The surface this nanobody covers, on an NYN domain-containing protein from the Microgenomates group, is made mostly of helices and neighbouring loops, with nonpolar side chains lying among charged ones. Every structure and every effect on binding described here is computed, not measured.

The target sequence is: MKLTRDQVKQVAKEEFHLNLKGQTAVFIDAANLELSAKDLGFKVDYKNLSEWLNNQVKIVFLGFYTARFDTKEHDGFLTLLKRTGYKLITKHLKLIKNRKDGGHLRKANFDVEIAVDVIKRLDVFDNCILFSGDSDFHYLINELKRVGKTVVVASLKYHVAKELVESSDFYLDLRKIRSKIQRSEKKA

The starting nanobody sequence is: QVQLVESGGGLVQPGGSLRLSCAASGFDFSSALMIWVRQAPGKGPEWIAYIFFRSKGLPDDSTKGRFTISRDNAKNTLYLQMTSLKPEDTALYYCARKAVTRGGPEYRGPGTQVTVSS

Structure prediction before any mutation:
Amino acid sequence: MKLTRDQVKQVAKEEFHLNLKGQTAVFIDAANLELSAKDLGFKVDYKNLSEWLNNQVKIVFLGFYTARFDTKEHDGFLTLLKRTGYKLITKHLKLIKNRKDGGHLRKANFDVEIAVDVIKRLDVFDNCILFSGDSDFHYLINELKRVGKTVVVASLKYHVAKELVESSDFYLDLRKIRSKIQRSEKKA
Amino acid sequence: QVQLVESGGGLVQPGGSLRLSCAASGFDFSSALMIWVRQAPGKGPEWIAYIFFRSKGLPDDSTKGRFTISRDNAKNTLYLQMTSLKPEDTALYYCARKAVTRGGPEYRGPGTQVTVSS
Repeated sequence: MKLTRDQVKQVAKEEFHLNLKGQTAVFIDAANLELSAKDLGFKVDYKNLSEWLNNQVKIVFLGFYTARFDTKEHDGFLTLLKRTGYKLITKHLKLIKNRKDGGHLRKANFDVEIAVDVIKRLDVFDNCILFSGDSDFHYLINELKRVGKTVVVASLKYHVAKELVESSDFYLDLRKIRSKIQRSEKKA
Repeated sequence: QVQLVESGGGLVQPGGSLRLSCAASGFDFSSALMIWVRQAPGKGPEWIAYIFFRSKGLPDDSTKGRFTISRDNAKNTLYLQMTSLKPEDTALYYCARKAVTRGGPEYRGPGTQVTVSS
């Protein structure tokens, strides 16, 4: 069977797609996503991420959980995210220089805030996409599934807990969407 | 018939403690997602604590660790232990069963008043 030129182009351009019906809530742990992107050698373009997500699913909530620094540059970044359609959830991060407990001091942890926001919205979504590989979400995912939600975990394989992948309905390896969400070359 | 009845509120001095109770009936309490919500005069409802599915509660950072939620499934009772109370904690406190499906029913009790005043 001989394919036409247009059929060959069509086959060559097949893309990864999420097959999720209904309404979707998205929860993004910025530190987890940015660490994964850094390890893959790219930076996330959050306009591209938002566009890709909106092309894949019907979004009813797009939450972005990130530490807040008191700098003008960071305020500008947060303003851009808001204009793009992200709902920001922030904590001020105090830089404490005496870390005598061997690095116990970290960036803000958002596990509780994400869980609360998921729970508050159980009556408005059918699907949950979680951009985090943190094993602390294992219990939440199991309970989401128990009440009939579809759960997608989006992370990098080497950063995601095994039990989180096993608990989720679908695992989305960030490598599969890198070309859609990465930042282009620096604008002139 | 689903019923939620709160008790244990009252007048307390700043720095004091109270334990709120919520007696539940008419549904499978042990598998329900339960929350405490408060509403101060002129303000919207504020989620202050919730407890997942079994006996585990999650901390609520909005109270800075002063409030502890727990449940006793054998007694069908939800609890909120409040300590180091402040005047800004003055509110009507409700327990609620959270709806978990789109368009699903949500049940709340009439609430119990907590007033923190010297």

Residues are numbered sequentially along each chain, not by an antibody scheme. At the start, the binder's Leu33, Trp47, Tyr50 and Phe52 gather around target Ile119, while its CDR3 loop reaches the target stretch from Leu122 to Asp126.

What does S31I+F53V+V100I do, given that binder Ser31 grazes target Arg146, Phe53 rests on target Glu143 and Arg146, and Val100 lies against target Leu122 and Val147? The mutant underperforms the starting design in silico. It has no reliable modelled placement, so contacts cannot say which change is responsible.

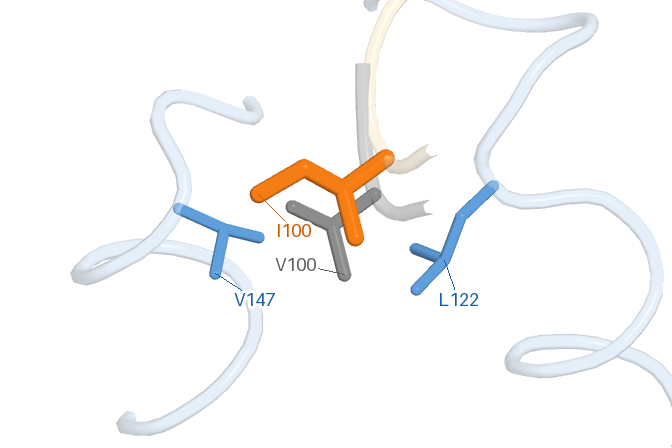
V100I beside target Leu122 and Val147, with the old side chain gray, the new one orange and target residues blue. The close-ups each come from a single predicted structure, whose polar contacts are dashed; only those that persist from model to model count as bonds in the text.

What about F53G alone, which removes the CDR2 ring from target Glu143 and Arg146? This is predicted to be helpful, and the mutant becomes the best design so far. Gly53 only brushes those residues, and binder Arg102 stops packing against target Asp126. Lost contacts do not explain a gain, but glycine's flexibility may let CDR2 settle more comfortably.

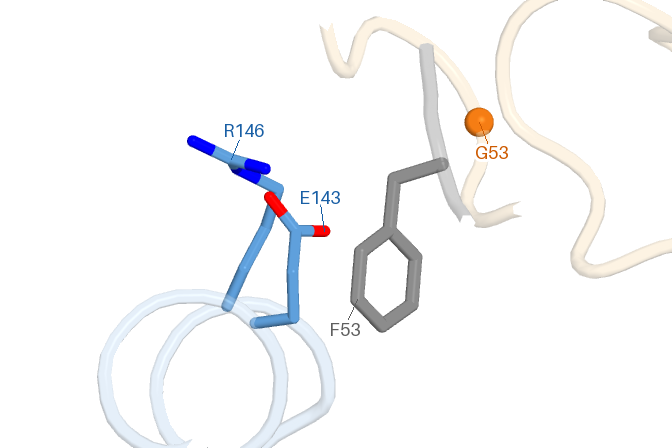
F53G with target Glu143 and Arg146.

With Gly53 carried forward, how does F52E+G53Y+K98I fare? Binder Phe52 meets target Ile119, Leu140 and Glu143, Gly53 skims Glu143 and Arg146, and binder Lys98 touches target Lys120 and forms a salt bridge with Asp123. Predicted affinity is far lower, and no dependable complex emerges. A charge near nonpolar residues, renewed bulk and a lost ion pair could each contribute.

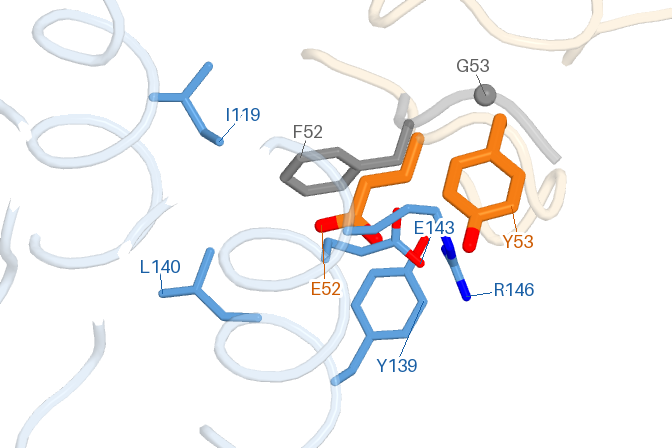
F52E+G53Y overlaid on the earlier pose, with target Ile119, Tyr139, Leu140, Glu143 and Arg146.

Does G103P matter, when this CDR3 glycine makes only glancing contact with target Asp123? The change is predicted to be very harmful, and the binder's position becomes uncertain. Proline restricts the backbone, so the loop probably needs a shape that glycine permits.

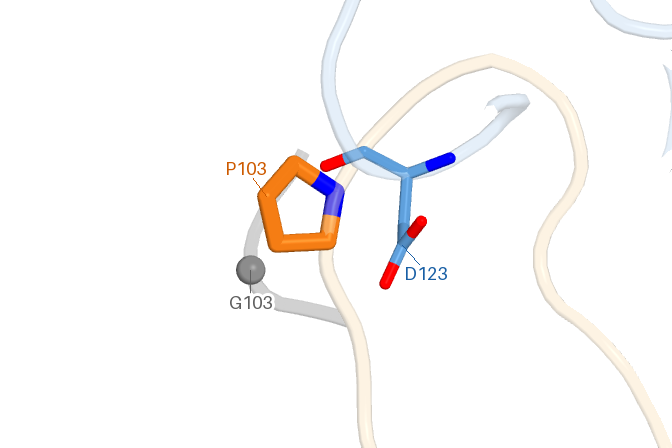
G103P overlaid on the earlier pose, near target Asp123.

How does S55Y+V100W+R102Y compare? In CDR2, Ser55 scarcely reaches target Tyr139 and Glu143. In CDR3, Val100 meets target Leu122 and Val147, while Arg102 contacts target Gln23, Asp123 and Val124 and pairs with Asp126. The mutant outperforms the best design so far in silico and replaces it.

The binder shifts, and Tyr55 nestles against target Ala115, Ile119, Tyr139 and Leu140, hydrogen bonding to the Leu140 backbone. Binder Arg54 gains a backbone hydrogen bond to target Tyr139, and binder Pro59 reaches target Lys120. Trp100 keeps valine's partners, whereas Tyr102 has just a backbone hydrogen bond with target Asp123. This mutant alone cannot show which change helps.

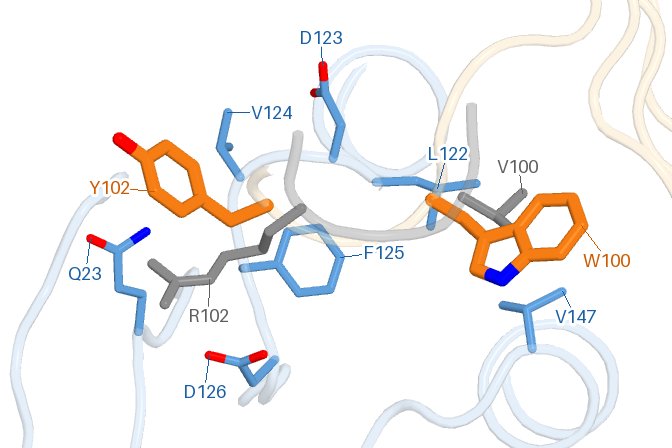
V100W+R102Y with target Gln23, Leu122 through Asp126, and Val147.

What follows from W100V+Y102R, which restores the original CDR3 where Trp100 touches target Leu122 and Val147 and Tyr102 bonds to target Asp123? Predicted affinity is higher, making this the best design so far. Val100 holds the same contacts, and Arg102 lies along target Gln23, Val124 and Phe125 and pairs with Asp126. Only S55Y now separates this design from the F53G mutant, so Tyr55 earns the credit for the advance over it.

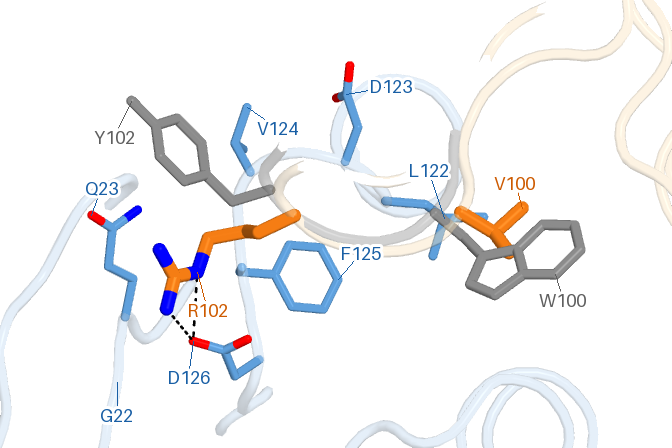
W100V+Y102R with target Gly22, Gln23 and Leu122 through Asp126.

Keeping Gly53 and Tyr55, what would you expect of F52P+R54G? Binder Phe52 now sits among target Ile119, Leu122, Glu143 and Val147, and binder Arg54 leans on target Tyr139. The mutant underperforms badly in silico and has no trustworthy docked arrangement. Losing the ring may leave a nonpolar gap, and either change could reshape CDR2.

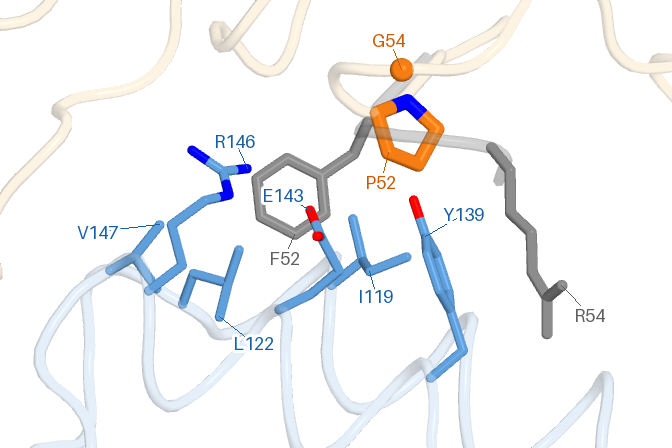
F52P+R54G overlaid on the earlier pose, with target Ile119, Leu122, Tyr139, Glu143, Arg146 and Val147.

And Y50E+R54K, where CDR2's Tyr50 covers target Val116 and Ile119 and Arg54 contacts target Tyr139? Predicted affinity is much lower. Lys54 preserves arginine's contacts, but Glu50 loses Val116, and binder Lys98 loses its salt bridge to target Asp123. A carboxylate on a nonpolar helix face is the likelier culprit, though the changes are not tested separately.

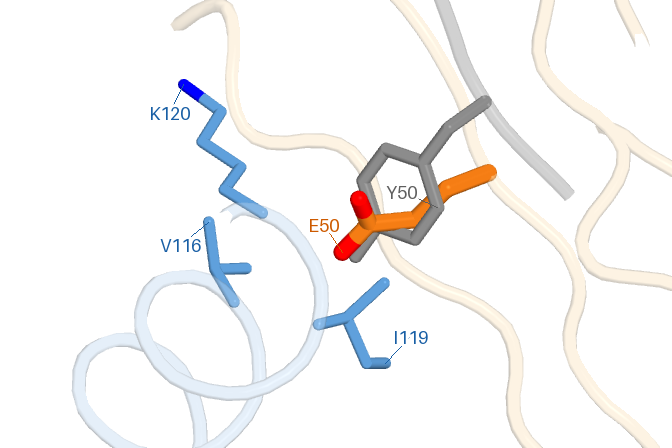
Y50E with target Val116, Ile119 and Lys120.

What happens with Y55D, which replaces the ring lying against target Ala115, Ile119, Tyr139 and Leu140? It is predicted to be strongly harmful. Asp55 still touches Tyr139 and Leu140, but gives up Ala115, Ile119 and the hydrogen bond to Leu140. Some packing appears elsewhere, yet a short, charged side chain seems unable to fill this largely nonpolar site.

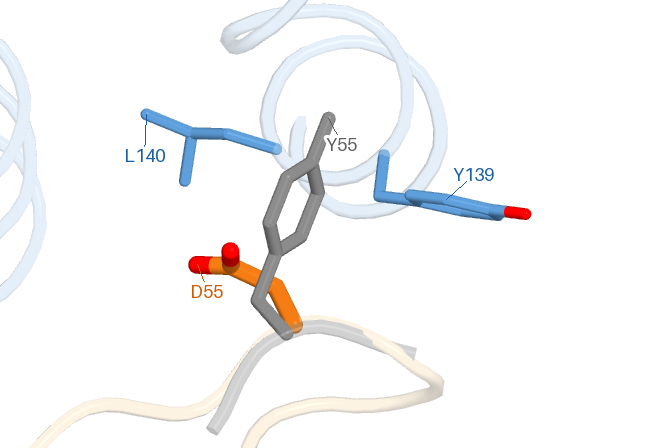
Y55D with target Tyr139 and Leu140, the old binder overlaid on the new pose.

Where does V100F+R102A land, with binder Val100 on target Leu122 and Val147, and binder Arg102 spanning target Gln23 and Val124 through Asp126? It underperforms the best design so far in silico. Phe100 finds no new partners, and Ala102 makes only a backbone hydrogen bond with target Asp123. As with the Trp100 and Tyr102 pairing, the cost could come from added bulk at 100 or lost packing at 102.

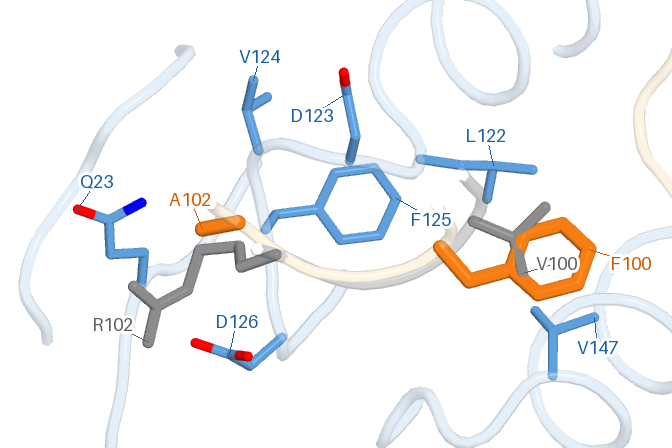
V100F+R102A with target Gln23, Leu122 through Asp126, and Val147.

What if R102V alone replaces that arginine, with its packing and its salt bridge to target Asp126? The change is predicted to be harmless but no improvement, so Arg102 stays. Val102 still touches target Val124 and Phe125, suggesting that packing here matters more than the charge pair.

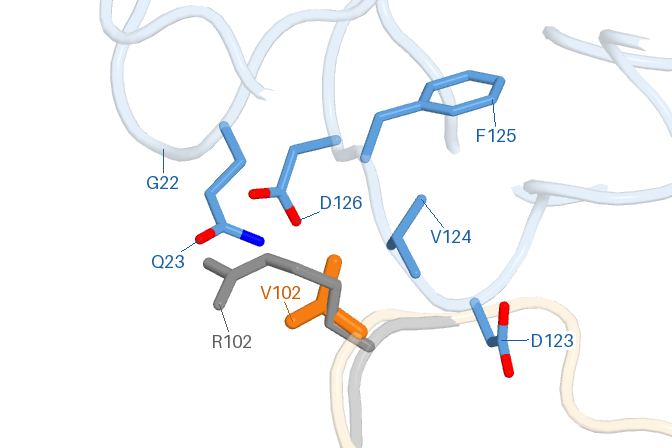
R102V with target Gly22, Gln23 and Asp123 through Phe125, plus Asp126.

How about K98L, at the CDR3 lysine that pairs with target Asp123? Predicted affinity drops steeply, and the binder cannot be placed with confidence. Leucine offers a hydrocarbon chain but no charge, so this salt bridge probably helps anchor the loop.

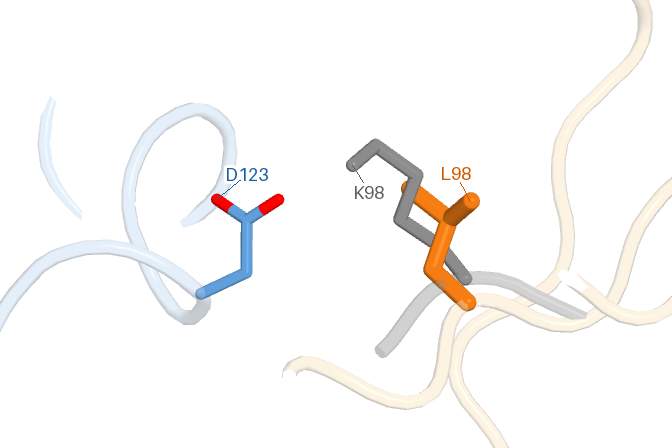
K98L overlaid on the earlier pose, beside target Asp123.

What comes of S31E+A99Y, when CDR1's Ser31 bonds through its backbone to target Arg146 and CDR3's Ala99 lightly touches target Leu122 and Asp123? The mutant underperforms by a wide margin in silico. Glu31 gains a salt bridge to Arg146 but also approaches the target's negative Glu143, while Tyr99 merely grazes Asp123. Repulsion or a poorly accommodated ring may outweigh the new ion pair.

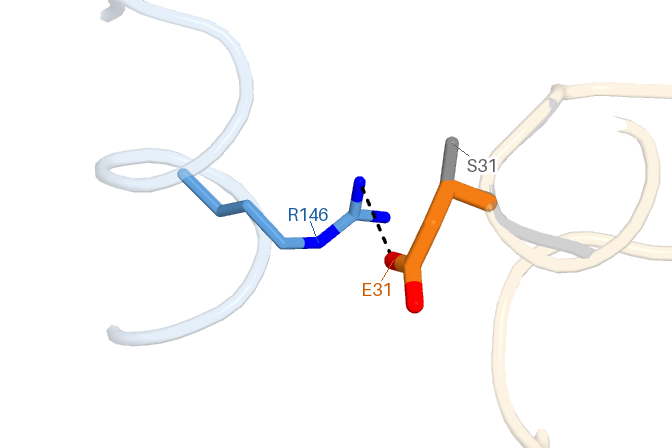
S31E with target Arg146.

How would you rate L33Y+F52N+R102M? Binder Leu33 and Phe52 both press on target Ile119, and binder Arg102 lies along the target loop around Phe125. Together the changes are predicted to be very harmful, leaving no credible model of the complex. Since valine is tolerated at 102, disturbed packing around Ile119 is a plausible cause, though an unproven one.

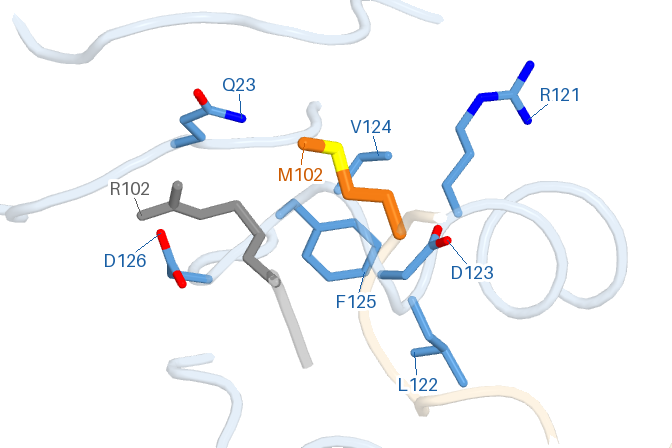
R102M overlaid on the earlier pose, with target Gln23 and Arg121 through Asp126.

What does E106R do, reversing a CDR3 negative charge that sits near the equally negative target Asp123? Predicted affinity is about the same, and Glu106 stays. Arg106 does form a salt bridge with Asp123, so the contacts do not explain the absence of a gain.

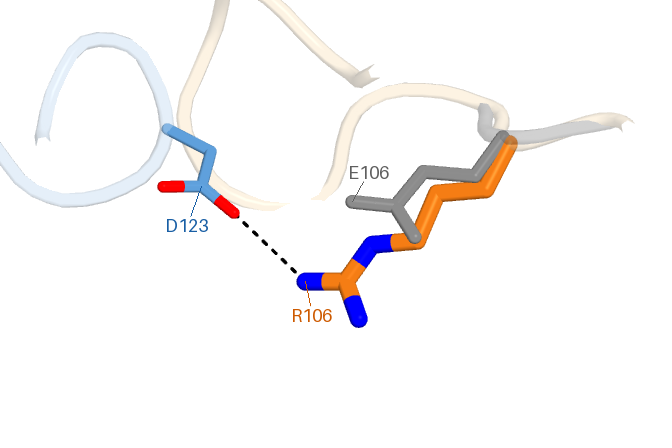
E106R with target Asp123.

What is the effect of K98F+A99P, where binder Lys98 pairs with target Asp123 and Ala99 skims target Leu122 and Asp123? The mutant underperforms heavily in silico, with no clear binding position. That fits the earlier loss of lysine's charge, although proline may also distort CDR3.

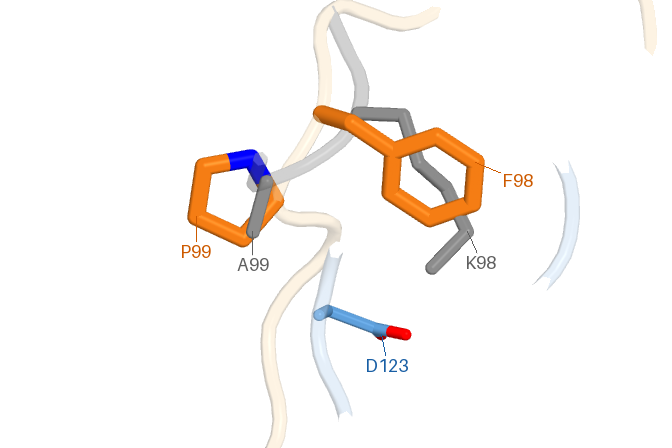
K98F+A99P overlaid on the earlier pose, near target Asp123.

The best design overall carries F53G+S55Y. Its interface is modelled with confidence, and its predicted affinity is far higher than that of the start.

Its sequence is: QVQLVESGGGLVQPGGSLRLSCAASGFDFSSALMIWVRQAPGKGPEWIAYIFGRYKGLPDDSTKGRFTISRDNAKNTLYLQMTSLKPEDTALYYCARKAVTRGGPEYRGPGTQVTVSS

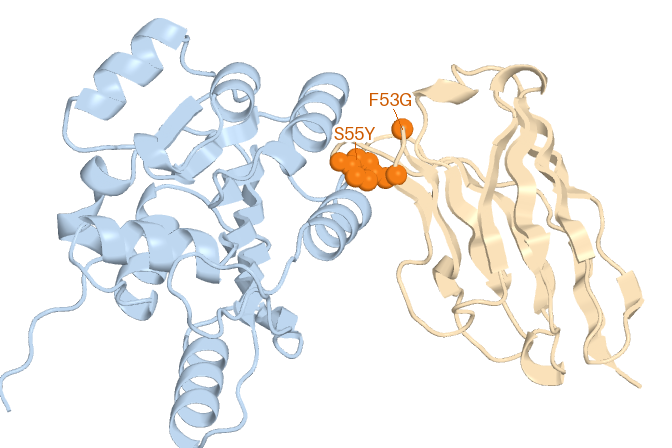
The whole final complex, with the target pale blue, the binder pale orange and the side chains that differ from the start as orange spheres.

For this target, the predictions favor aromatic and nonpolar cover around its Ile119. The clearest case is binder Tyr55, which both packs there and hydrogen bonds to the backbone of target Leu140. Binder Leu33, Tyr50 and Phe52 complete the patch, although their evidence comes from combined changes. The predictions also favor glycine at binder positions 53 and 103, and a positive Lys98 facing target Asp123. A compact Val100 suffices against target Leu122 and Val147. Binder position 102 accepts arginine or valine, both reaching target Val124 and Phe125, and position 106 accepts either charge.

They argue against acidic side chains in the binder's aromatic patch, nonpolar replacements for Lys98 and proline at 103, and they give no reason to expect that an extra salt bridge will, by itself, improve a design.